The binder, a nanobody, covers a largely helical, water-avoiding patch on a universal stress protein from Liquorilactobacillus and reaches toward the neighboring loops. All structures and effects come from prediction, and none has been confirmed by experiment.

Target sequence: MYKNILIGIDGSKQAKQAFEVGCNLAKVLSAKVSLLWVVNRDRSMDVSFGVGAEFYQDVADQAKEKIKPYQDAAKEKGVEVKAEVLIGNVKEVLSDTYPKEHQIDLIVIGQTGMNSIEKVVVGSHTSYVVRNSACDVLVVK

Starting binder sequence: EVQLVESGGGLVQAGESLRLSCAASGSTSGISWMGWYRQPPGKQREGVAAILYSGNTAYAESVKGRFAISKANAKNTVYLQMNSLRPEDTAVYYCKVHRGGDDYWGQGTQVTVSS

This is the structural model for those sequences.
Amino acid sequence: MYKNILIGIDGSKQAKQAFEVGCNLAKVLSAKVSLLWVVNRDRSMDVSFGVGAEFYQDVADQAKEKIKPYQDAAKEKGVEVKAEVLIGNVKEVLSDTYPKEHQIDLIVIGQTGMNSIEKVVVGSHTSYVVRNSACDVLVVK
Amino acid sequence: EVQLVESGGGLVQAGESLRLSCAASGSTSGISWMGWYRQPPGKQREGVAAILYSGNTAYAESVKGRFAISKANAKNTVYLQMNSLRPEDTAVYYCKVHRGGDDYWGQGTQVTVSS
Repeated sequence: MYKNILIGIDGSKQAKQAFEVGCNLAKVLSAKVSLLWVVNRDRSMDVSFGVGAEFYQDVADQAKEKIKPYQDAAKEKGVEVKAEVLIGNVKEVLSDTYPKEHQIDLIVIGQTGMNSIEKVVVGSHTSYVVRNSACDVLVVK
Repeated sequence: EVQLVESGGGLVQAGESLRLSCAASGSTSGISWMGWYRQPPGKQREGVAAILYSGNTAYAESVKGRFAISKANAKNTVYLQMNSLRPEDTAVYYCKVHRGGDDYWGQGTQVTVSS
């Protein structure tokens, strides 16, 4: 069954729900968990505002602080967990590069990120991961 | 579909301040950042300031130290406080929402700074 579970974190309510479901599943399966927060680097932001690597590192440093409670909560549940913050293309990192490098066999992500919980609205990142991942994807509603 | 409503533009004297606001409504899930752009007379639209969902901000060099972007967390509303205004800040100011890889734009609000 699943041995290496990736849970996508972005600070949203949907990501918190995905975290809870993913950790509970990992506990039952005795699977390892990778918590991954991808700071999406967007070329339009770079061009429009002249920002570069230092800007994104500052965002990543803040995300590193915000991911710690998730890592702690997973450890308290008895789940073997590691947490990472990466800067990159969120669609490619979640669906391809990270799963391949870490032998991920299940990706757990929320139906949407950010603020809304409309049933018929699937976030573009979630939709992309479902369509393009080589491994199974669990979308938490 | 995101709808943007801008307000707060007007005519001011050099050295004065103005505060723009932009409220986002509709399908607002997945907003990753919001920002302000401006189009000076006869020039291309240029970035002014942006704020990420995380709260991190970015500014064009020409406005650093004078302009401040902020947001009201519960209302999907972004503000641009423009201090020490100069005639070269005269432009139509546009709100932008970046959502799920797509851009949504407001209709623009005129800011005119007289000497």

Numbering runs sequentially along each chain rather than following an antibody scheme. Initially, binder W33 and A50 lie against target M45 and F49, while binder L52 and N56 cover F55 and V59. Framework residue Y37 hydrogen-bonds to target S48, and the backbone of G100, in the CDR3 loop, to target S124. Every swap is made in the binder and compared with the baseline, the best design so far.

## Step 1: I31L

Model output for I31L: essentially unaltered binding. Neither side chain keeps steady contact with the target from this CDR1 position, so the baseline stands.

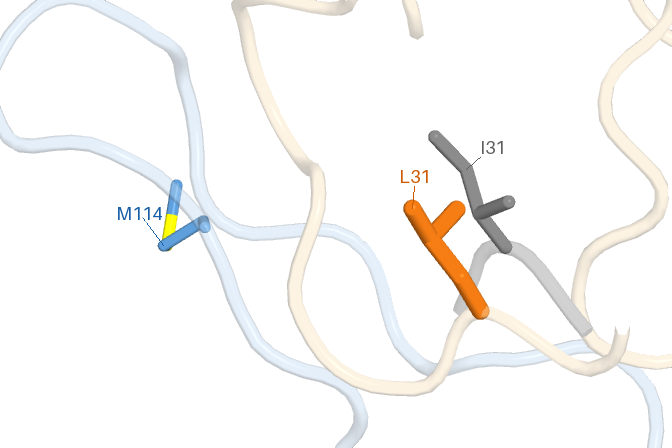
I31L near target M114, with the old side chain gray, the new one orange and target residues blue. Throughout, dashed lines are the polar contacts of just the one model drawn; the text counts only contacts that most of the models share.

## Step 2: S29L

Given S29L, the model would expect diminished binding. Serine grazes target T112, G113 and N115, while leucine brushes M114 through I117. Such faint contacts do not explain the decline. Serine stays.

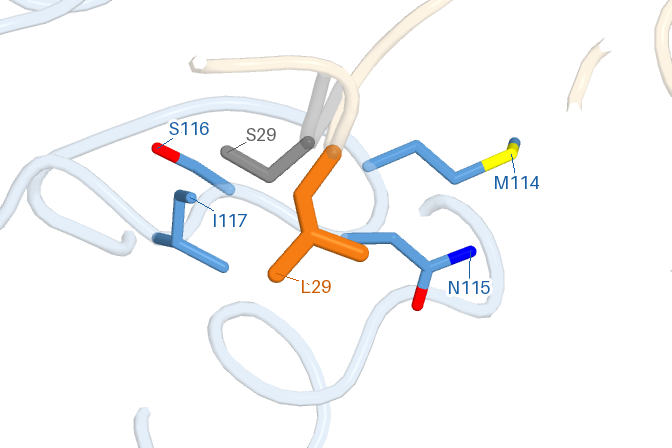
S29L beside target M114 through I117, with the old binder overlaid on the new pose.

## Step 3: W33F, A50W, S54E, N56Y

According to the structural model, these swaps greatly decrease binding. The variant cannot be placed reliably and is dropped. Binder W33 and A50 share target M45 and F49, so tryptophan at 50 may crowd the patch, though no swap is isolated.

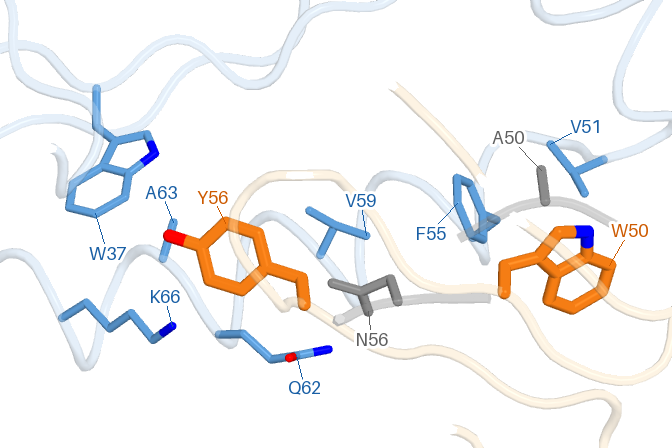
N56Y and A50W with target V51, F55, V59 and Q62.

## Step 4: Y53L, N56T, T57W, H98R

Model output for this set: severely impaired binding. No dependable pose emerges, and the baseline holds. Of the residues replaced, only N56 has substantial contacts, with target F55 and V59, making it a plausible but unproven cause.

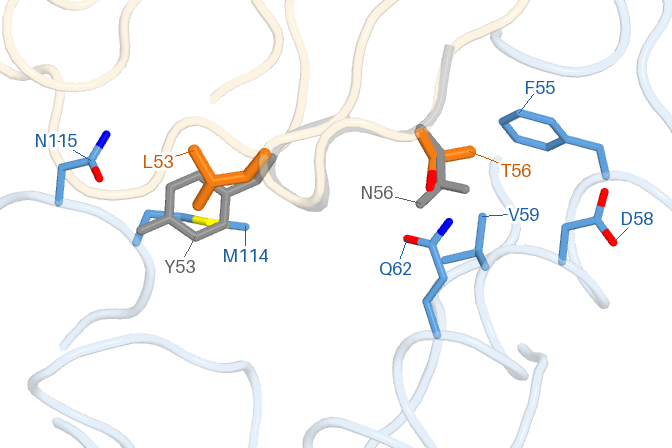
N56T and Y53L overlaid on the earlier pose, with target F55, V59, Q62 and M114.

## Step 5: G101N

Given G101N, the model would expect weaker binding. Asparagine only skims target V90, K91, S124 and H125, the pose shifts, and binder G100 loses its backbone hydrogen bond to S124. Glycine, which is retained, may allow a loop shape that suits this site.

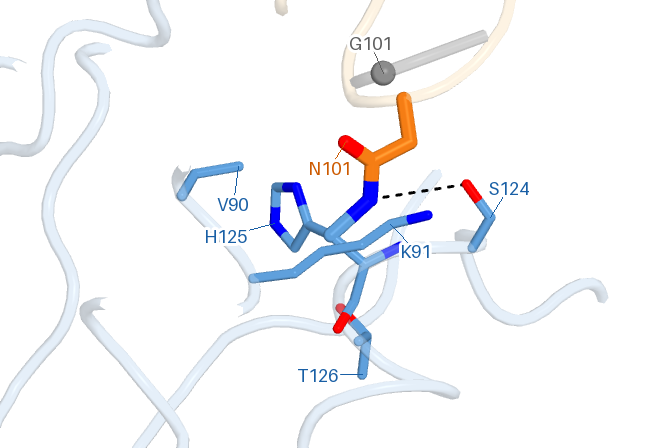
G101N near target V90, K91, S124 and H125, with the old binder overlaid on the new pose.

## Step 6: S54I

According to the structural model, S54I increases binding. Serine hardly reaches the target, whereas isoleucine nestles against its W37, Q62, A63 and K66. The branched hydrocarbon probably fills a hollow lined by the tryptophan ring and the carbon portions of the other side chains. Binder Y53 also meets target S12, and G100 and G101 gain backbone hydrogen bonds to H125 and S124, respectively. This becomes the baseline.

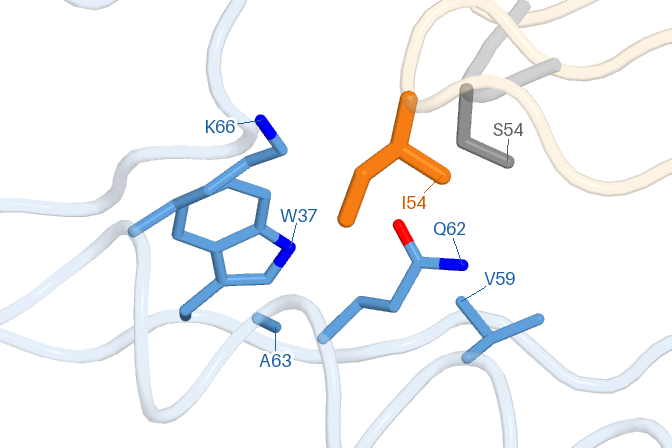
S54I among target W37, V59, Q62, A63 and K66.

## Step 7: Y53R, I54S, G100R, D102R

Model output for these swaps: greatly impaired binding. Serine at 54 gives up the hollow, and R53 leaves target G11 and S12. R100 leans on target T112, but the hydrogen bonds from positions 100 through 102 to S124 vanish. New contacts elsewhere evidently fail to compensate, and the baseline remains.

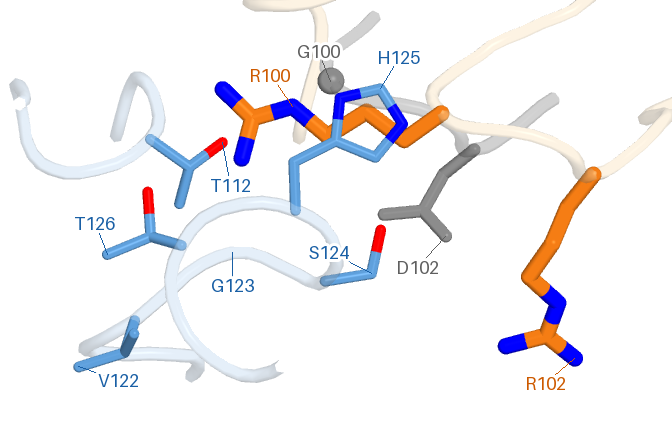
G100R and D102R near target T112, S124 and H125.

## Step 8: G100Y

Given G100Y, the model would expect little change in binding. Tyrosine rests against target T112 and H125 and keeps its backbone bonding to S124, but binder G101 and D102 lose hydrogen bonds to that serine. Gains and losses may cancel, and the swap is set aside.

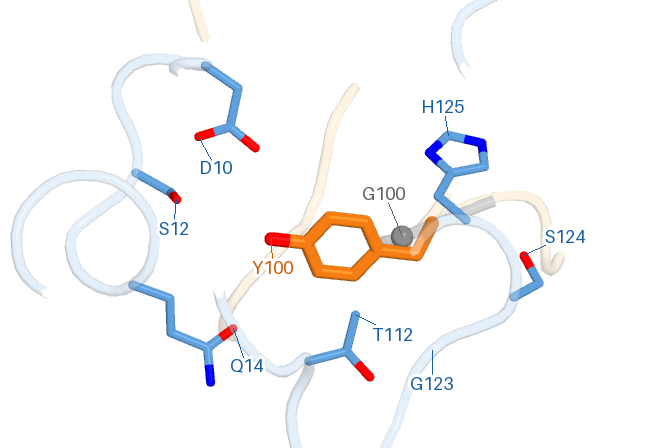
G100Y beside target T112, S124 and H125.

## Step 9: S27L

According to the structural model, S27L leaves binding largely unaffected. Serine's hydrogen bond to the backbone of target M114 gives way to leucine packing against G113, M114 and V121, apparently an even trade. The baseline is unchanged.

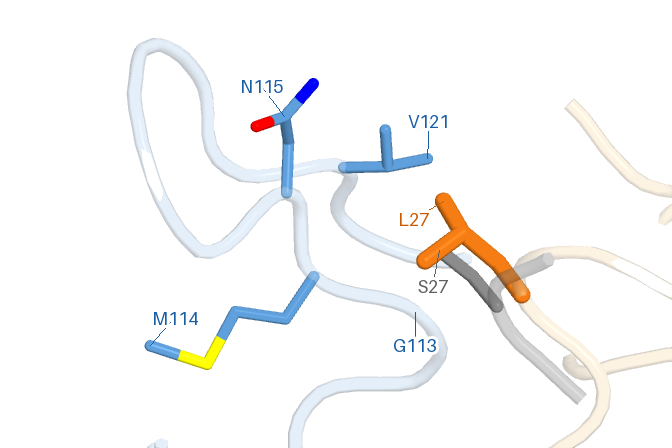
S27L with target G113, M114 and V121.

## Step 10: S29E

Model output for S29E: roughly unaltered binding. Serine now sits against target Q14, and glutamate extends to K13 as well, without an evident salt bridge. Binder S27 and R99 lose their contacts with M114 and T112, perhaps offsetting any gain. Serine is kept.

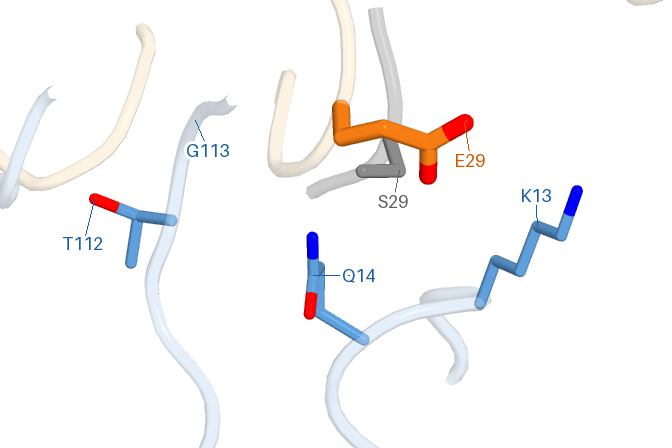
S29E near target K13 and Q14.

## Step 11: L52G, N56S, Y59L, G101S

Given these swaps, the model would expect sharply diminished binding. With no trustworthy pose, the variant is discarded. Shortening both L52 and N56 plausibly uncovers target F55 and V59 and forfeits N56's hydrogen bond to Q62, although the other swaps may contribute.

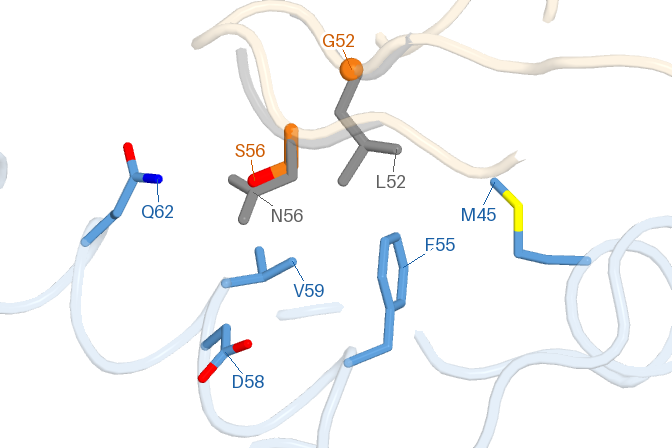
N56S and L52G overlaid on the earlier pose, with target M45, F55, V59 and Q62.

## Step 12: L52R, Y53F, A58K, G100R

According to the structural model, this combination greatly decreases binding. R52 still covers target F55 and V59 and hydrogen-bonds to the N40 backbone, while K58 trades F55 for V51. Both bring positive charge to a nonpolar patch, which may be costly. R100 exchanges backbone bonds to target S124 and H125 for a hydrogen bond to T112, and binder N56 loses its bond to Q62. The baseline stands.

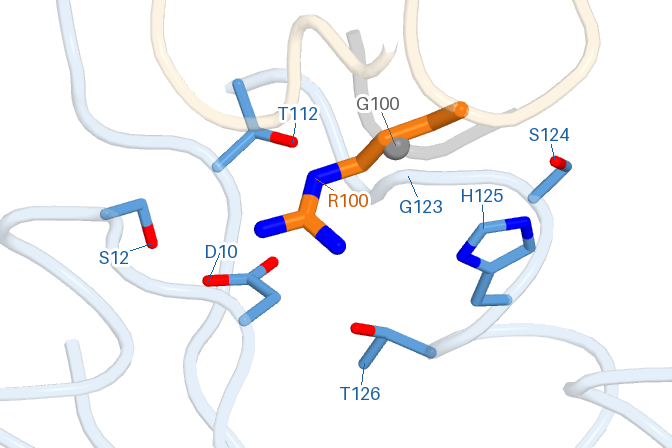
G100R near target T112, G123, S124 and H125.

## Step 13: S29N, A50G, L52R, G101I

Model output for this group: severely impaired binding. Its pose is too uncertain to interpret, and nothing carries forward. The swaps strip a methyl group from beside target M45 and F49, add charge near F55 and enlarge G101, any of which could matter.

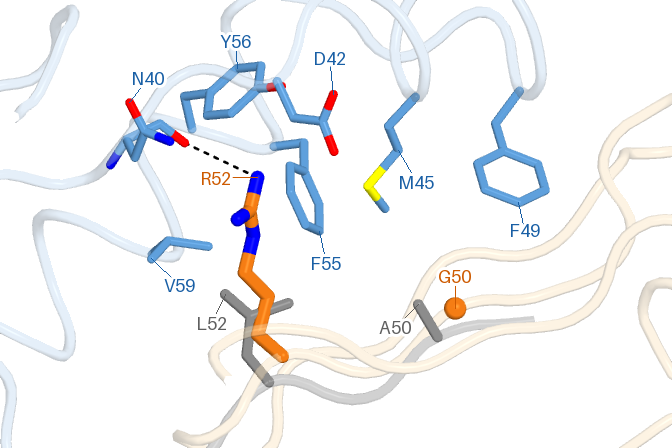
L52R and A50G with target M45, F49, F55 and V59.

## Step 14: I54N, N56G, D102V, D103S

Given these swaps, the model would expect much weaker binding. The pose shifts, polar N54 only grazes the region around target W37, and G56 hardly reaches F55 and V59. V102 cannot hydrogen-bond to S124 as aspartate does, and position 103 stays out of contact. Lost CDR2 packing is a likely contributor, and the variant is dropped.

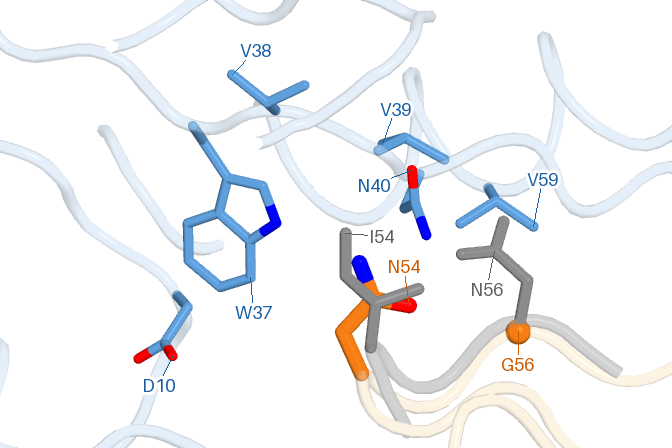
I54N and N56G near target W37, V39 and V59, with the old binder overlaid on the new pose.

## Step 15: S29G, Y53F, I54V, D102E

According to the structural model, these swaps leave binding about the same. F53 keeps target G11 and S12, suggesting that the tyrosine hydroxyl is dispensable. However, G29 leaves Q14, V54 only brushes W37, and E102 loses S124. The pose shifts and binder W33 gains a hydrogen bond to target D42, but the contacts do not fully explain the tolerance. The baseline holds.

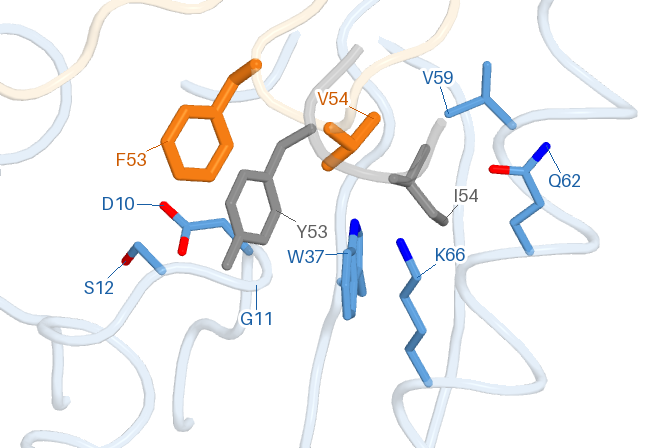
I54V and Y53F with target G11, S12, W37 and K66.

## Step 16: L52A, I54N, N56G, D102R

Model output for this set: greatly impaired binding. The variant finds no reliable placement and is set aside. It trims the side chains covering target F55 and V59, puts a polar group by W37 and reverses a charge near S124, so the cause cannot be singled out.

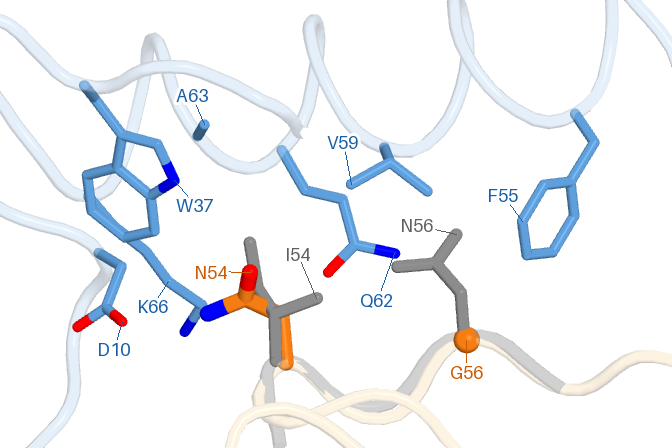
I54N and N56G overlaid on the earlier pose, with target W37, F55, V59 and Q62.

## Step 17: S27L, A50S, L52M, G100Y

Given these swaps, the model would expect improved binding. Flexible, nonpolar M52 keeps target F55 and V59 and adds M45, while the small S50 preserves contact with M45 and F49. Y100 now lies against target N40, V90 and H125, with a backbone hydrogen bond to K91. L27 makes only glancing contact. Binder W33 gains a hydrogen bond to D42, while G101 and D102 lose theirs to S124.

S27L and G100Y each change little alone, so the gain may come from positions 50 and 52 or from the combination. All four swaps are kept.

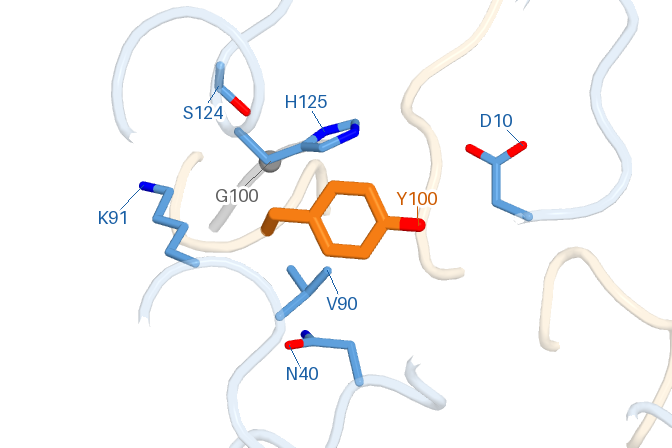
G100Y with target N40, V90, K91 and H125, with the old binder overlaid on the new pose.

## What the target favors

The best design overall carries S27L, A50S, L52M, S54I and G100Y. It has a confidently modelled interface and is predicted to bind far better than the starting nanobody.

Final binder sequence: EVQLVESGGGLVQAGESLRLSCAASGLTSGISWMGWYRQPPGKQREGVASIMYIGNTAYAESVKGRFAISKANAKNTVYLQMNSLRPEDTAVYYCKVHRYGDDYWGQGTQVTVSS

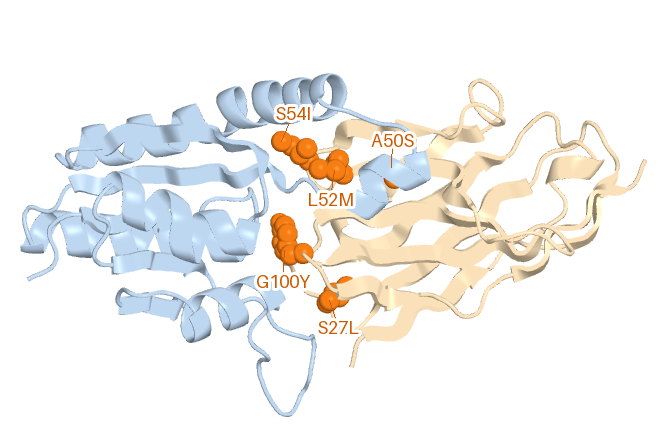
The final complex, with the target pale blue, the binder pale orange and side chains that differ from the start as orange spheres.

The predictions favor close, uncharged coverage of target M45, F49, F55 and V59. The binder supplies this through aromatic W33 and Y37, a small residue at 50, leucine or methionine at 52, and N56. Hydrogen bonds from binder W33, Y37 and N56 to target D42, S48 and Q62 border the patch.

The clearest isolated gain is isoleucine at 54, beside target W37 and A63; valine is tolerated there in one combination. In CDR3, the predictions favor glycine at 101 and accept tyrosine at 100, with backbone hydrogen bonding to target S124, supplied finally by binder R99. Positions 27 and 31 tolerate leucine, whereas 29 does not.

The predictions disfavor shrinking or charging position 52, replacing N56, putting polar residues at 54 and placing arginine at 100 or 102. These cautions rest mostly on grouped swaps, so the individual costs remain uncertain.